Engineer: The target is an ArnR1-like winged helix-turn-helix domain-containing protein from Thermoprotei, possibly just one domain of it: MKKRSRARIVYDILNHLAFRGSTTITGVSYIARMPYDRAEELVMDLEKRGLVRITKTESGRIVSITDKGLKALEDLEKAIKILEKLGLDTT

The starting binder is a nanobody: QVQLQESGGGSVQAGGSLKLSCAASGRVSSIRRMGWFRQAPGQDREFVATIFKSGVTNYADSVKGRFTISRDNAKNTGYLQMNSLKPEDTAVYYCAAIARSSGGGYLAIAYWGQGTQVTVSS

Predicted structure:
Amino acid sequence: MKKRSRARIVYDILNHLAFRGSTTITGVSYIARMPYDRAEELVMDLEKRGLVRITKTESGRIVSITDKGLKALEDLEKAIKILEKLGLDTT
Amino acid sequence: QVQLQESGGGSVQAGGSLKLSCAASGRVSSIRRMGWFRQAPGQDREFVATIFKSGVTNYADSVKGRFTISRDNAKNTGYLQMNSLKPEDTAVYYCAAIARSSGGGYLAIAYWGQGTQVTVSS
Repeated sequence: MKKRSRARIVYDILNHLAFRGSTTITGVSYIARMPYDRAEELVMDLEKRGLVRITKTESGRIVSITDKGLKALEDLEKAIKILEKLGLDTT
Repeated sequence: QVQLQESGGGSVQAGGSLKLSCAASGRVSSIRRMGWFRQAPGQDREFVATIFKSGVTNYADSVKGRFTISRDNAKNTGYLQMNSLKPEDTAVYYCAAIARSSGGGYLAIAYWGQGTQVTVSS
């Protein structure tokens, strides 16, 4: 099985959040196919970069995409399209 | 708030074409991204295509080369041109728009249309 790049994993997370609104850190671990601890580290890094926001609720910690995160998603899609036109690996 | 209204669904034979439209109203200036998803009976909702206000696009592999997403920013309307249709394209097609929240600062929120049926017969 071919592993996804970190850029593709971040794209999948941001894209999911953009269309589904939010998810839990457990939900991110499923999207990213990584253990909870690693998914938590990734989410905290994305929040530090301003791409997502973590909110504490009664249901746990909820991860939501920000406007800056949506801009990053657009930039990732542009980069993927460029790589595809050049015949490079986009996974 | 953003409201979305799909149109253009219907029945066609395999190999045919359809063009779906999605008219947006309300706080349309907040829309950053529009997209199309589809759901066949007994299946999860599946990503089809997306387009940013800038014109950047992305497609599911299953439709790449056959479907074209576009938008008319002046009309606040998204389009999905579907060519070379196959029976497996049969589904309810949903328009989605991703807009900036007015109440939560810089969060992004998804709005969905009611769906339009596309049926492709062999």

Where do they meet?

Analyst: The site includes the target's helical residues Tyr11, Asn15, Ala18 and Phe19, a helical stretch from Asp67 to Lys81, strand residues Arg53 and Ile65, and loop residue Thr66. All three binder CDR loops reach it. Numbering is sequential along each chain, not an antibody scheme. All structures and outcomes here are computed, not measured.

Engineer: In the binder, CDR1's Arg33 hydrogen-bonds to target Asn15, touches Phe19 and forms a salt bridge with Glu77. CDR2's Phe52 lies against target Leu70, Leu73, Glu74 and Glu77. Does p.Arg33Tyr/p.Phe52Asn sacrifice binding strength?

Analyst: Yes, predicted strength is sacrificed, and no reliable pose emerges. Small, polar asparagine may cover the leucines poorly, but the two changes can't be separated. The starting design remains the parent, the best so far, on which each candidate is built.

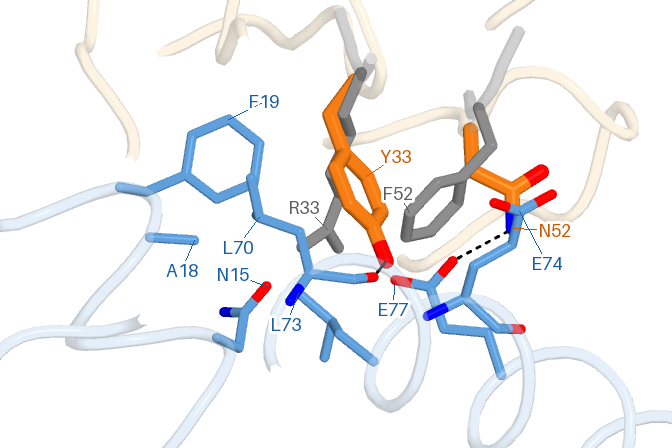
Binder p.Arg33Tyr/p.Phe52Asn near target Phe19, Leu70 and Glu77, with old side chains gray, new ones orange and target residues blue. These views use one predicted model apiece and draw its polar contacts as dashes; the discussion ignores those that don't recur across predictions.

Engineer: CDR3's Ile98 touches target Ala18, Phe19 and Leu70. Estimate whether p.Ile98Val improves, impairs, or maintains binding.

Analyst: It is predicted to improve binding, and becomes the parent. Valine keeps target Phe19 and Leu70 but lets go of Ala18. One carbon fewer may ease the fit, though the contacts alone don't explain the gain.

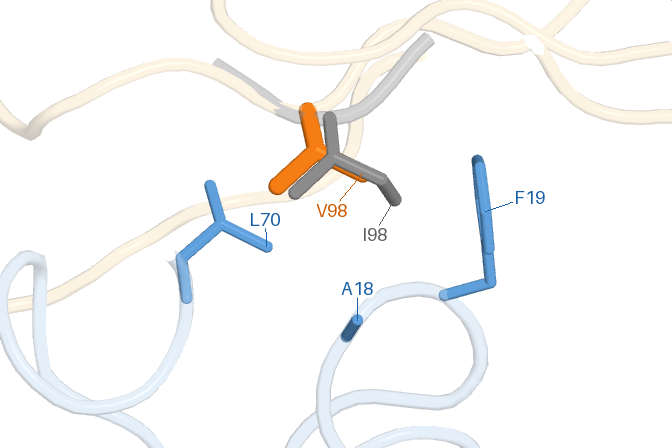
Binder p.Ile98Val near target Ala18, Phe19 and Leu70.

Engineer: Binder Arg33 still meets target Asn15, Phe19 and Glu77, and binder Val98 meets target Phe19 and Leu70. Is the p.Arg33Tyr/p.Val98Thr candidate going to bind worse?

Analyst: Yes, worse in the prediction. Tyr33 hydrogen-bonds to target Asn15 and covers Ala18, Phe19, Leu70 and Leu73. Thr98 bonds to the backbone of target Ala18 but leaves Phe19. Burying a hydroxyl in this greasy patch may cost more than its bond returns, although neither change is isolated.

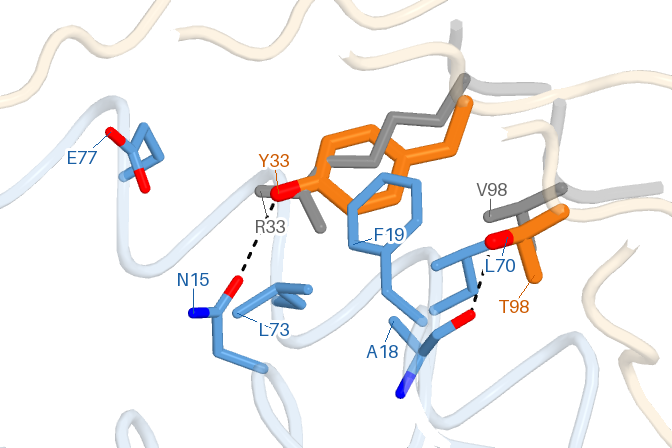
Binder p.Arg33Tyr/p.Val98Thr near target Asn15, Ala18, Phe19 and Leu70.

Engineer: Arg33 has those same partners, CDR2's Asn58 hydrogen-bonds to target Tyr11 and Glu77, and CDR3's Ala108 pairs backbones with target Ile65. Does p.Arg33Tyr/p.Asn58Ile/p.Ala108Pro sacrifice strength?

Analyst: No, predicted strength improves, and all three changes carry forward. Tyr33 bonds to target Ala18's backbone and touches Phe19 and Leu70, while Ile58 rests against target Phe19, Leu73 and Glu77. Pro108, which has no amide hydrogen, loses the backbone pairing. Added nonpolar contact plausibly outweighs the lost polar bonds, but the credit belongs to the set.

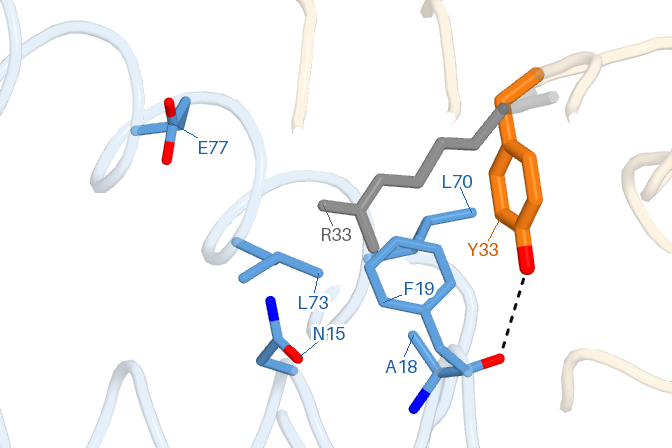
Binder p.Arg33Tyr near target Ala18, Phe19, Leu70 and Glu77.

Engineer: In this parent, CDR3's Ala110 has no lasting target contact. Estimate whether p.Ala110Pro improves, impairs, or maintains binding.

Analyst: It likely maintains binding, as modelled, so the parent stays. Proline finds no steady partner either. Binder Pro108 gains contact with target Ile65 while binder Tyr33 loses its bond to target Ala18, shifts that may cancel.

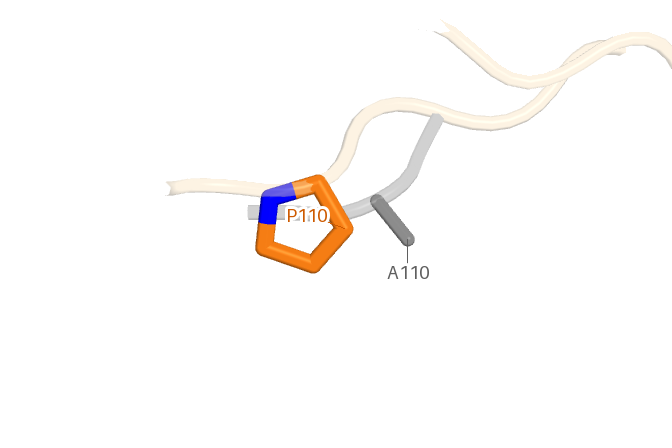
Binder p.Ala110Pro, with no target residue close enough to draw.

Engineer: Binder Phe52 now touches target Leu70 and Glu74, and CDR3's Gly104 only grazes target Asp67. Is p.Phe52Thr/p.Gly104Ala going to bind worse?

Analyst: Yes, it is predicted to be far worse, with no dependable pose. Threonine may be too small to replace the ring, or alanine may restrict a turn that needs glycine.

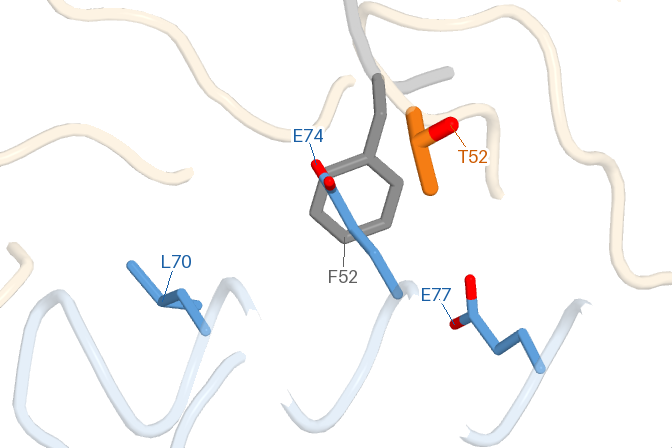
Binder p.Phe52Thr near target Leu70, Glu74 and Glu77.

Engineer: Alongside Phe52 on target Leu70 and Glu74, CDR2's Val56 touches target Glu74, Glu77 and Lys78. Does p.Phe52Pro/p.Val56Asp sacrifice strength?

Analyst: Yes, a great deal of predicted strength goes, and the binder can't be placed with confidence. Proline removes the aromatic ring and could distort the loop, while aspartate may be repelled by the two glutamates.

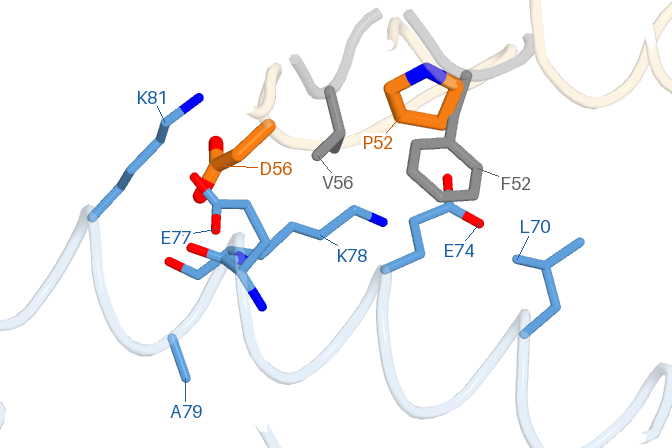
Binder p.Phe52Pro/p.Val56Asp laid onto the parent's pose, near target Leu70, Glu74, Glu77 and Lys78.

Engineer: CDR3's Gly105 shares a backbone hydrogen bond with target Asp67. Estimate whether p.Gly105Asp improves, impairs, or maintains binding.

Analyst: It is expected to impair binding severely. Asp105 trades that bond for a salt bridge and a backbone hydrogen bond with target Arg53. Glycine probably permits a loop shape worth more than the new charge pair.

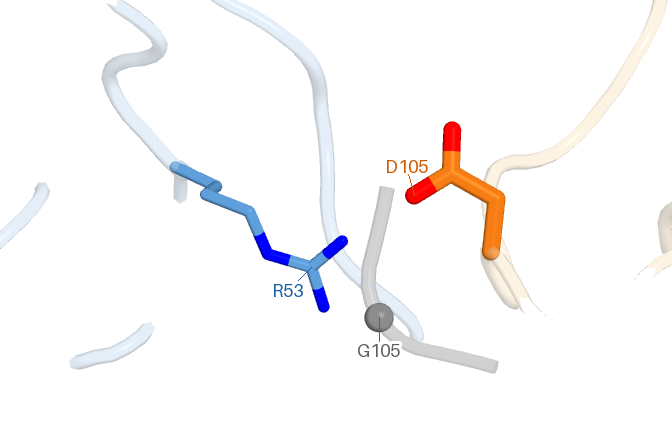
Binder p.Gly105Asp near target Arg53, with the parent laid onto the new pose.

Engineer: Binder Tyr33 meets target Ala18, Phe19 and Leu70, CDR2's Thr50 touches target Phe19, and CDR3's Arg100 brushes target Asp67. Is p.Tyr33Gln/p.Thr50Asp/p.Arg100Lys going to bind worse?

Analyst: Yes, far worse by prediction, and without a trustworthy pose. Removing a ring and adding a charge beside target Phe19 could spoil its nonpolar surroundings, though no single change can be blamed.

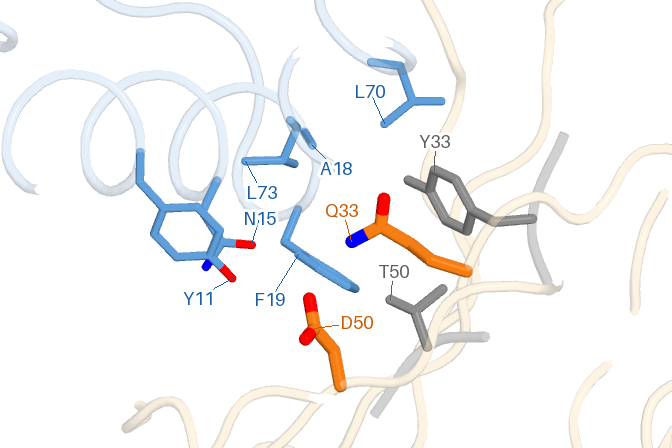
Binder p.Tyr33Gln/p.Thr50Asp near target Ala18, Phe19 and Leu70.

Engineer: Binder Thr50 leans on target Phe19, while CDR3's Ile109 has no steady partner. Does p.Thr50Gly/p.Ile109Val sacrifice strength?

Analyst: No, computed strength improves, making this the parent. Neither new residue holds a target contact. Binder Tyr33, however, moves its hydrogen bond to target Asn15 and adds packing against Ala18 and Leu73, while binder Ile58 leaves target Phe19. Removing the threonine side chain may give the tyrosine room to settle, but Val109 could contribute too.

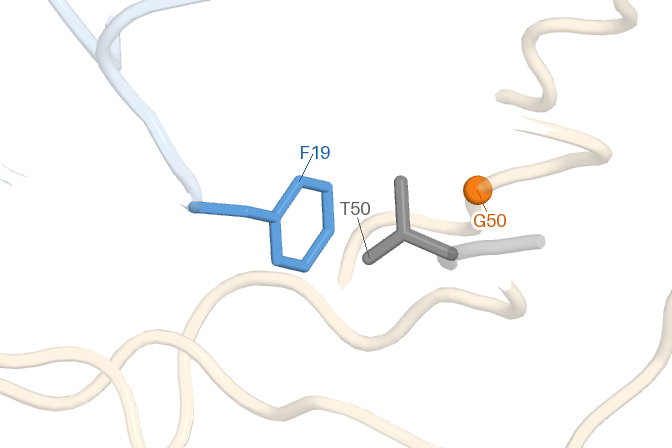
Binder p.Thr50Gly near target Phe19.

Engineer: CDR2's Thr57 hydrogen-bonds to target Lys81 through both backbone and side chain. Estimate whether p.Thr57Asp improves, impairs, or maintains binding.

Analyst: It is predicted to maintain binding, and isn't kept. Aspartate retains the backbone bond and forms a salt bridge with that lysine, apparently an even trade, perhaps because water competes for both charges.

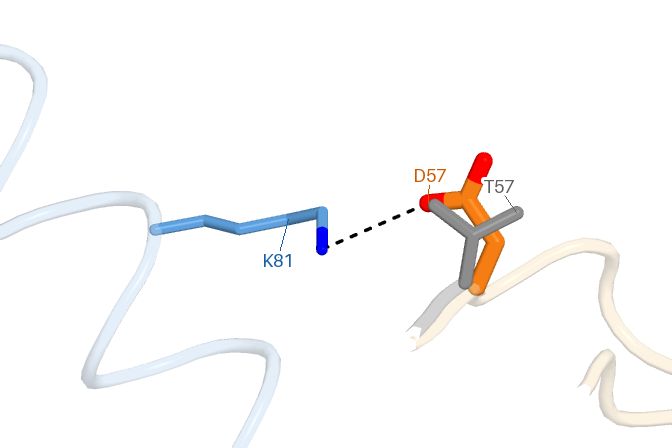
Binder p.Thr57Asp near target Lys81.

Engineer: Binder Tyr33 engages target Asn15, Ala18, Phe19, Leu70 and Leu73. Binder Val56 touches target Glu74, Glu77 and Lys78, and binder Ile58 touches target Tyr11, Leu73 and Glu77. Is p.Tyr33Arg/p.Val56Ile/p.Ile58Asn going to bind worse?

Analyst: Yes, far worse, as modelled. Arg33 keeps only target Asn15 and Phe19, Ile56 loses target Glu74, and Asn58 bonds to target Tyr11 but leaves Leu73. Thinner coverage of the target's leucines is a likely cause.

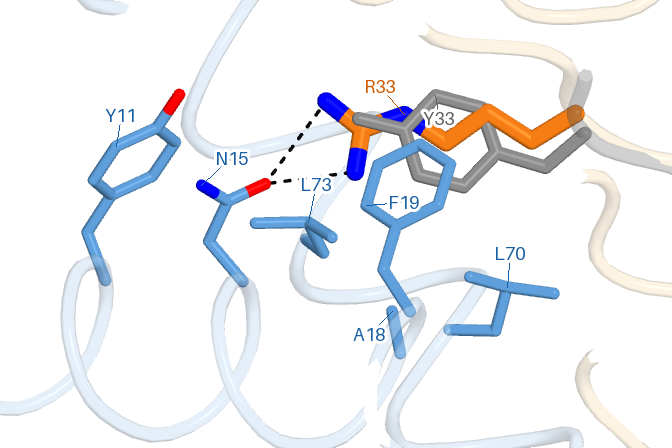
Binder p.Tyr33Arg near target Asn15, Phe19, Leu70 and Leu73.

Engineer: CDR1's Arg32 has a salt bridge and hydrogen bond with target Asp67 and touches Leu70. Binder Phe52 covers target Leu70, Leu73 and Glu74, and binder Ile58 covers target Tyr11, Leu73 and Glu77. Does p.Arg32Asn/p.Phe52Arg/p.Ile58Trp sacrifice strength?

Analyst: Yes, predicted strength falls sharply, and no convincing pose remains. A lost salt bridge, a charge against the leucines and crowding by tryptophan are all possible reasons.

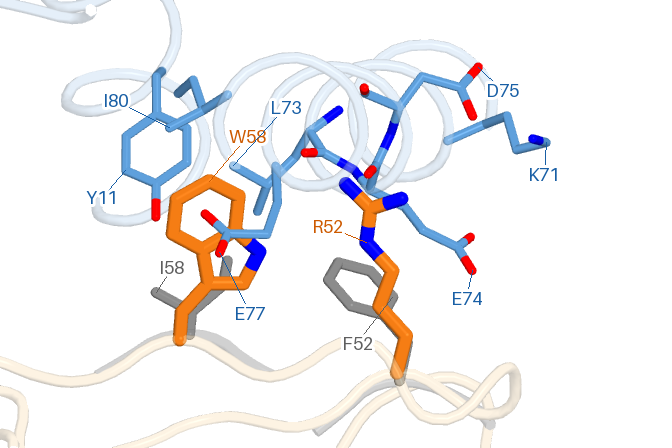
Binder p.Phe52Arg/p.Ile58Trp laid onto the parent's pose, near target Tyr11, Leu73, Glu74 and Glu77.

Engineer: Within CDR2, Phe52 covers that same patch, Ser54 hydrogen-bonds to target Glu74, and Thr57 to target Lys81. Estimate whether p.Phe52Asn/p.Ser54His/p.Thr57Asp improves, impairs, or maintains binding.

Analyst: It is expected to impair binding greatly, with the pose uncertain. Since Asp57 alone is tolerated, suspicion falls on losing the phenyl ring or swapping the small serine for histidine.

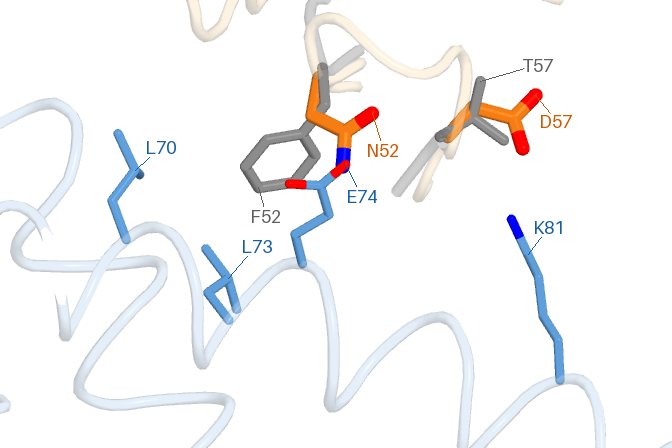
Binder p.Phe52Asn/p.Thr57Asp laid onto the parent's pose, near target Leu70, Leu73, Glu74 and Lys81.

Engineer: Binder Arg32 holds target Asp67 and Leu70, binder Ile58 meets target Tyr11, Leu73 and Glu77, and binder Pro108 now lies on target Ile65, Thr66 and Asp67. Is p.Arg32Gln/p.Ile58Asn/p.Pro108Leu going to bind worse?

Analyst: No, about equally in the prediction, so the parent stands. Gln32 and Leu108 both touch target Leu70, Asn58 bonds to target Tyr11, and binder Lys64 gains a salt bridge with target Glu84. These may offset the losses, which suggests that the bridge to target Asp67 is replaceable.

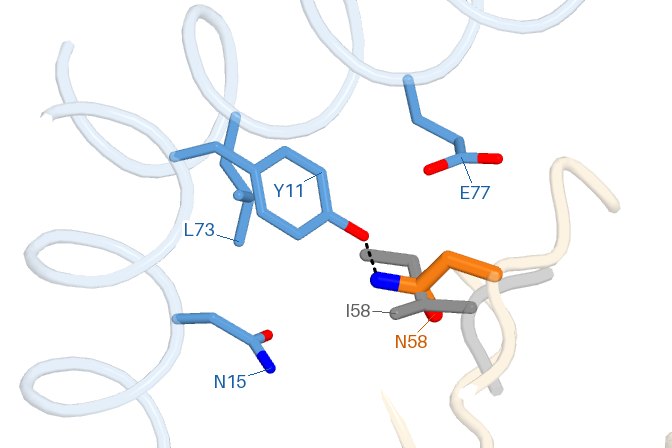
Binder p.Ile58Asn near target Tyr11, Leu73 and Glu77.

Engineer: CDR3's Leu107 rests on target Arg53 and Thr66. Does p.Leu107Tyr sacrifice strength?

Analyst: No, predicted strength is preserved, though the change isn't adopted. Tyrosine touches only target Arg53, which binder Tyr106 now releases. This position seems to accept either bulky side chain.

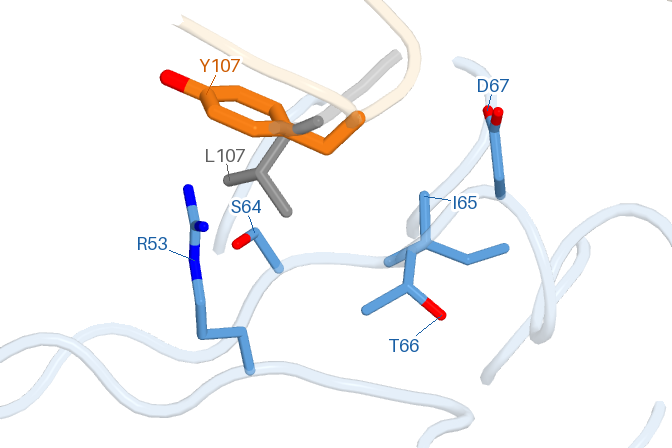
Binder p.Leu107Tyr near target Arg53, Ile65 and Thr66.

Engineer: Binder Val56 sits against target Glu74, Glu77 and Lys78. Estimate whether p.Val56Asn improves, impairs, or maintains binding.

Analyst: It is predicted to impair binding badly. Asparagine hydrogen-bonds to target Glu74 and still touches Lys78, but loses packing against both glutamates. Charged side chains have nonpolar stems, and valine probably suits those stems better than an amide does.

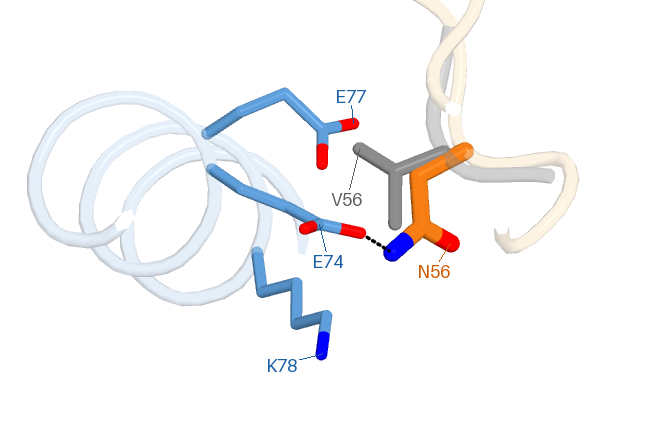
Binder p.Val56Asn near target Glu74, Glu77 and Lys78.

Engineer: Binder Ile58 touches target Tyr11, Leu73 and Glu77, binder Val98 touches target Phe19, and binder Pro108 spans target Ile65 to Asp67. Is p.Ile58Asn/p.Val98Thr/p.Pro108Ala going to bind worse?

Analyst: Yes, far worse, as computed. The new residues hydrogen-bond to target Tyr11, Ala18 and Ile65 respectively, but give up packing that includes Leu73, Phe19 and Thr66. The bonds apparently fail to repay that loss. Asn58 also appears in a candidate that holds level, so the combination probably matters.

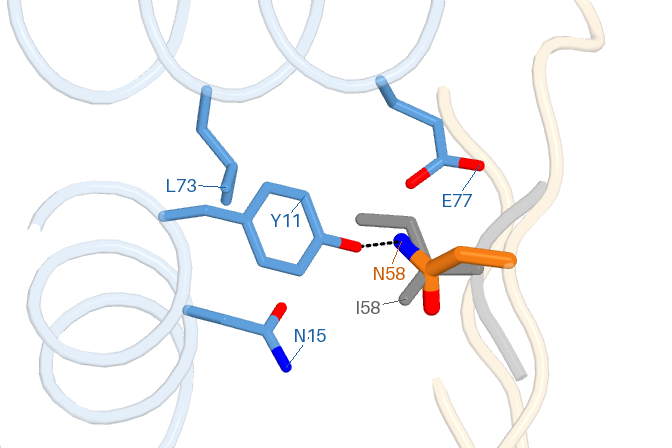
Binder p.Ile58Asn near target Tyr11, Asn15, Leu73 and Glu77.

Engineer: Binder Tyr33 bonds to target Asn15 and covers Ala18, Phe19, Leu70 and Leu73. Does p.Tyr33Arg alone sacrifice strength?

Analyst: Yes, the predicted loss is large. Arginine keeps target Asn15 and Phe19 but leaves the other three, and doesn't recover its original salt bridge with Glu77. Because the hydrogen bond survives, the ring's packing is the likely source of tyrosine's advantage in this parent.

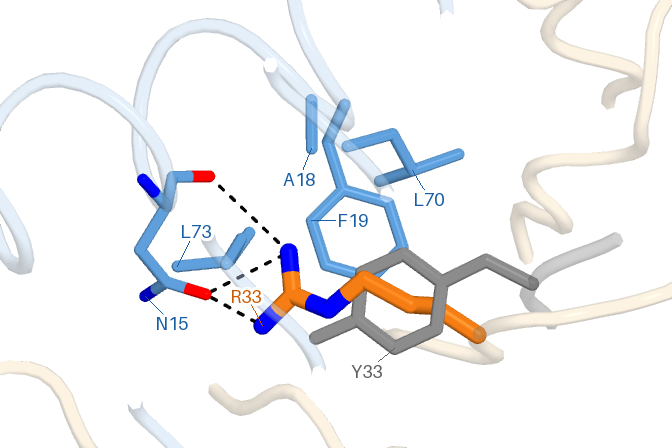
Binder p.Tyr33Arg near target Asn15, Ala18, Phe19, Leu70 and Leu73.

Engineer: Which design comes out best overall?

Analyst: The one carrying p.Arg33Tyr/p.Thr50Gly/p.Asn58Ile/p.Ile98Val/p.Ala108Pro/p.Ile109Val. It is predicted to bind far better than the start, with a confidently modelled interface. Its sequence is: QVQLQESGGGSVQAGGSLKLSCAASGRVSSIRYMGWFRQAPGQDREFVAGIFKSGVTIYADSVKGRFTISRDNAKNTGYLQMNSLKPEDTAVYYCAAVARSSGGGYLPVAYWGQGTQVTVSS

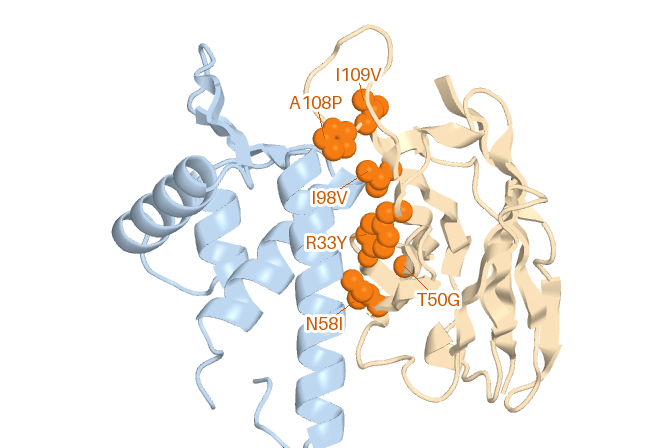
The whole final complex, with the target pale blue, the binder pale orange and side chains that differ from the start as orange spheres.

Engineer: What does this target want from a binder?

Analyst: The predictions favor nonpolar coverage of target Phe19, Leu70 and Leu73. On the binder, that means tyrosine at 33, supported by valine at 98 and probably isoleucine at 58. They also favor keeping Phe52, since every candidate replacing it fares worse, although each carries other changes. Single changes argue for nonpolar Val56 against the stems of the target's charged residues, and for flexible Gly105 in CDR3. Gly50 together with Val109 helps, possibly by making room.

Binder positions 57, 107 and 110 tolerate the substitutions tried. What the predictions generally discourage is exchanging packed rings or aliphatic side chains for polar or charged ones, even when the exchange brings a new hydrogen bond.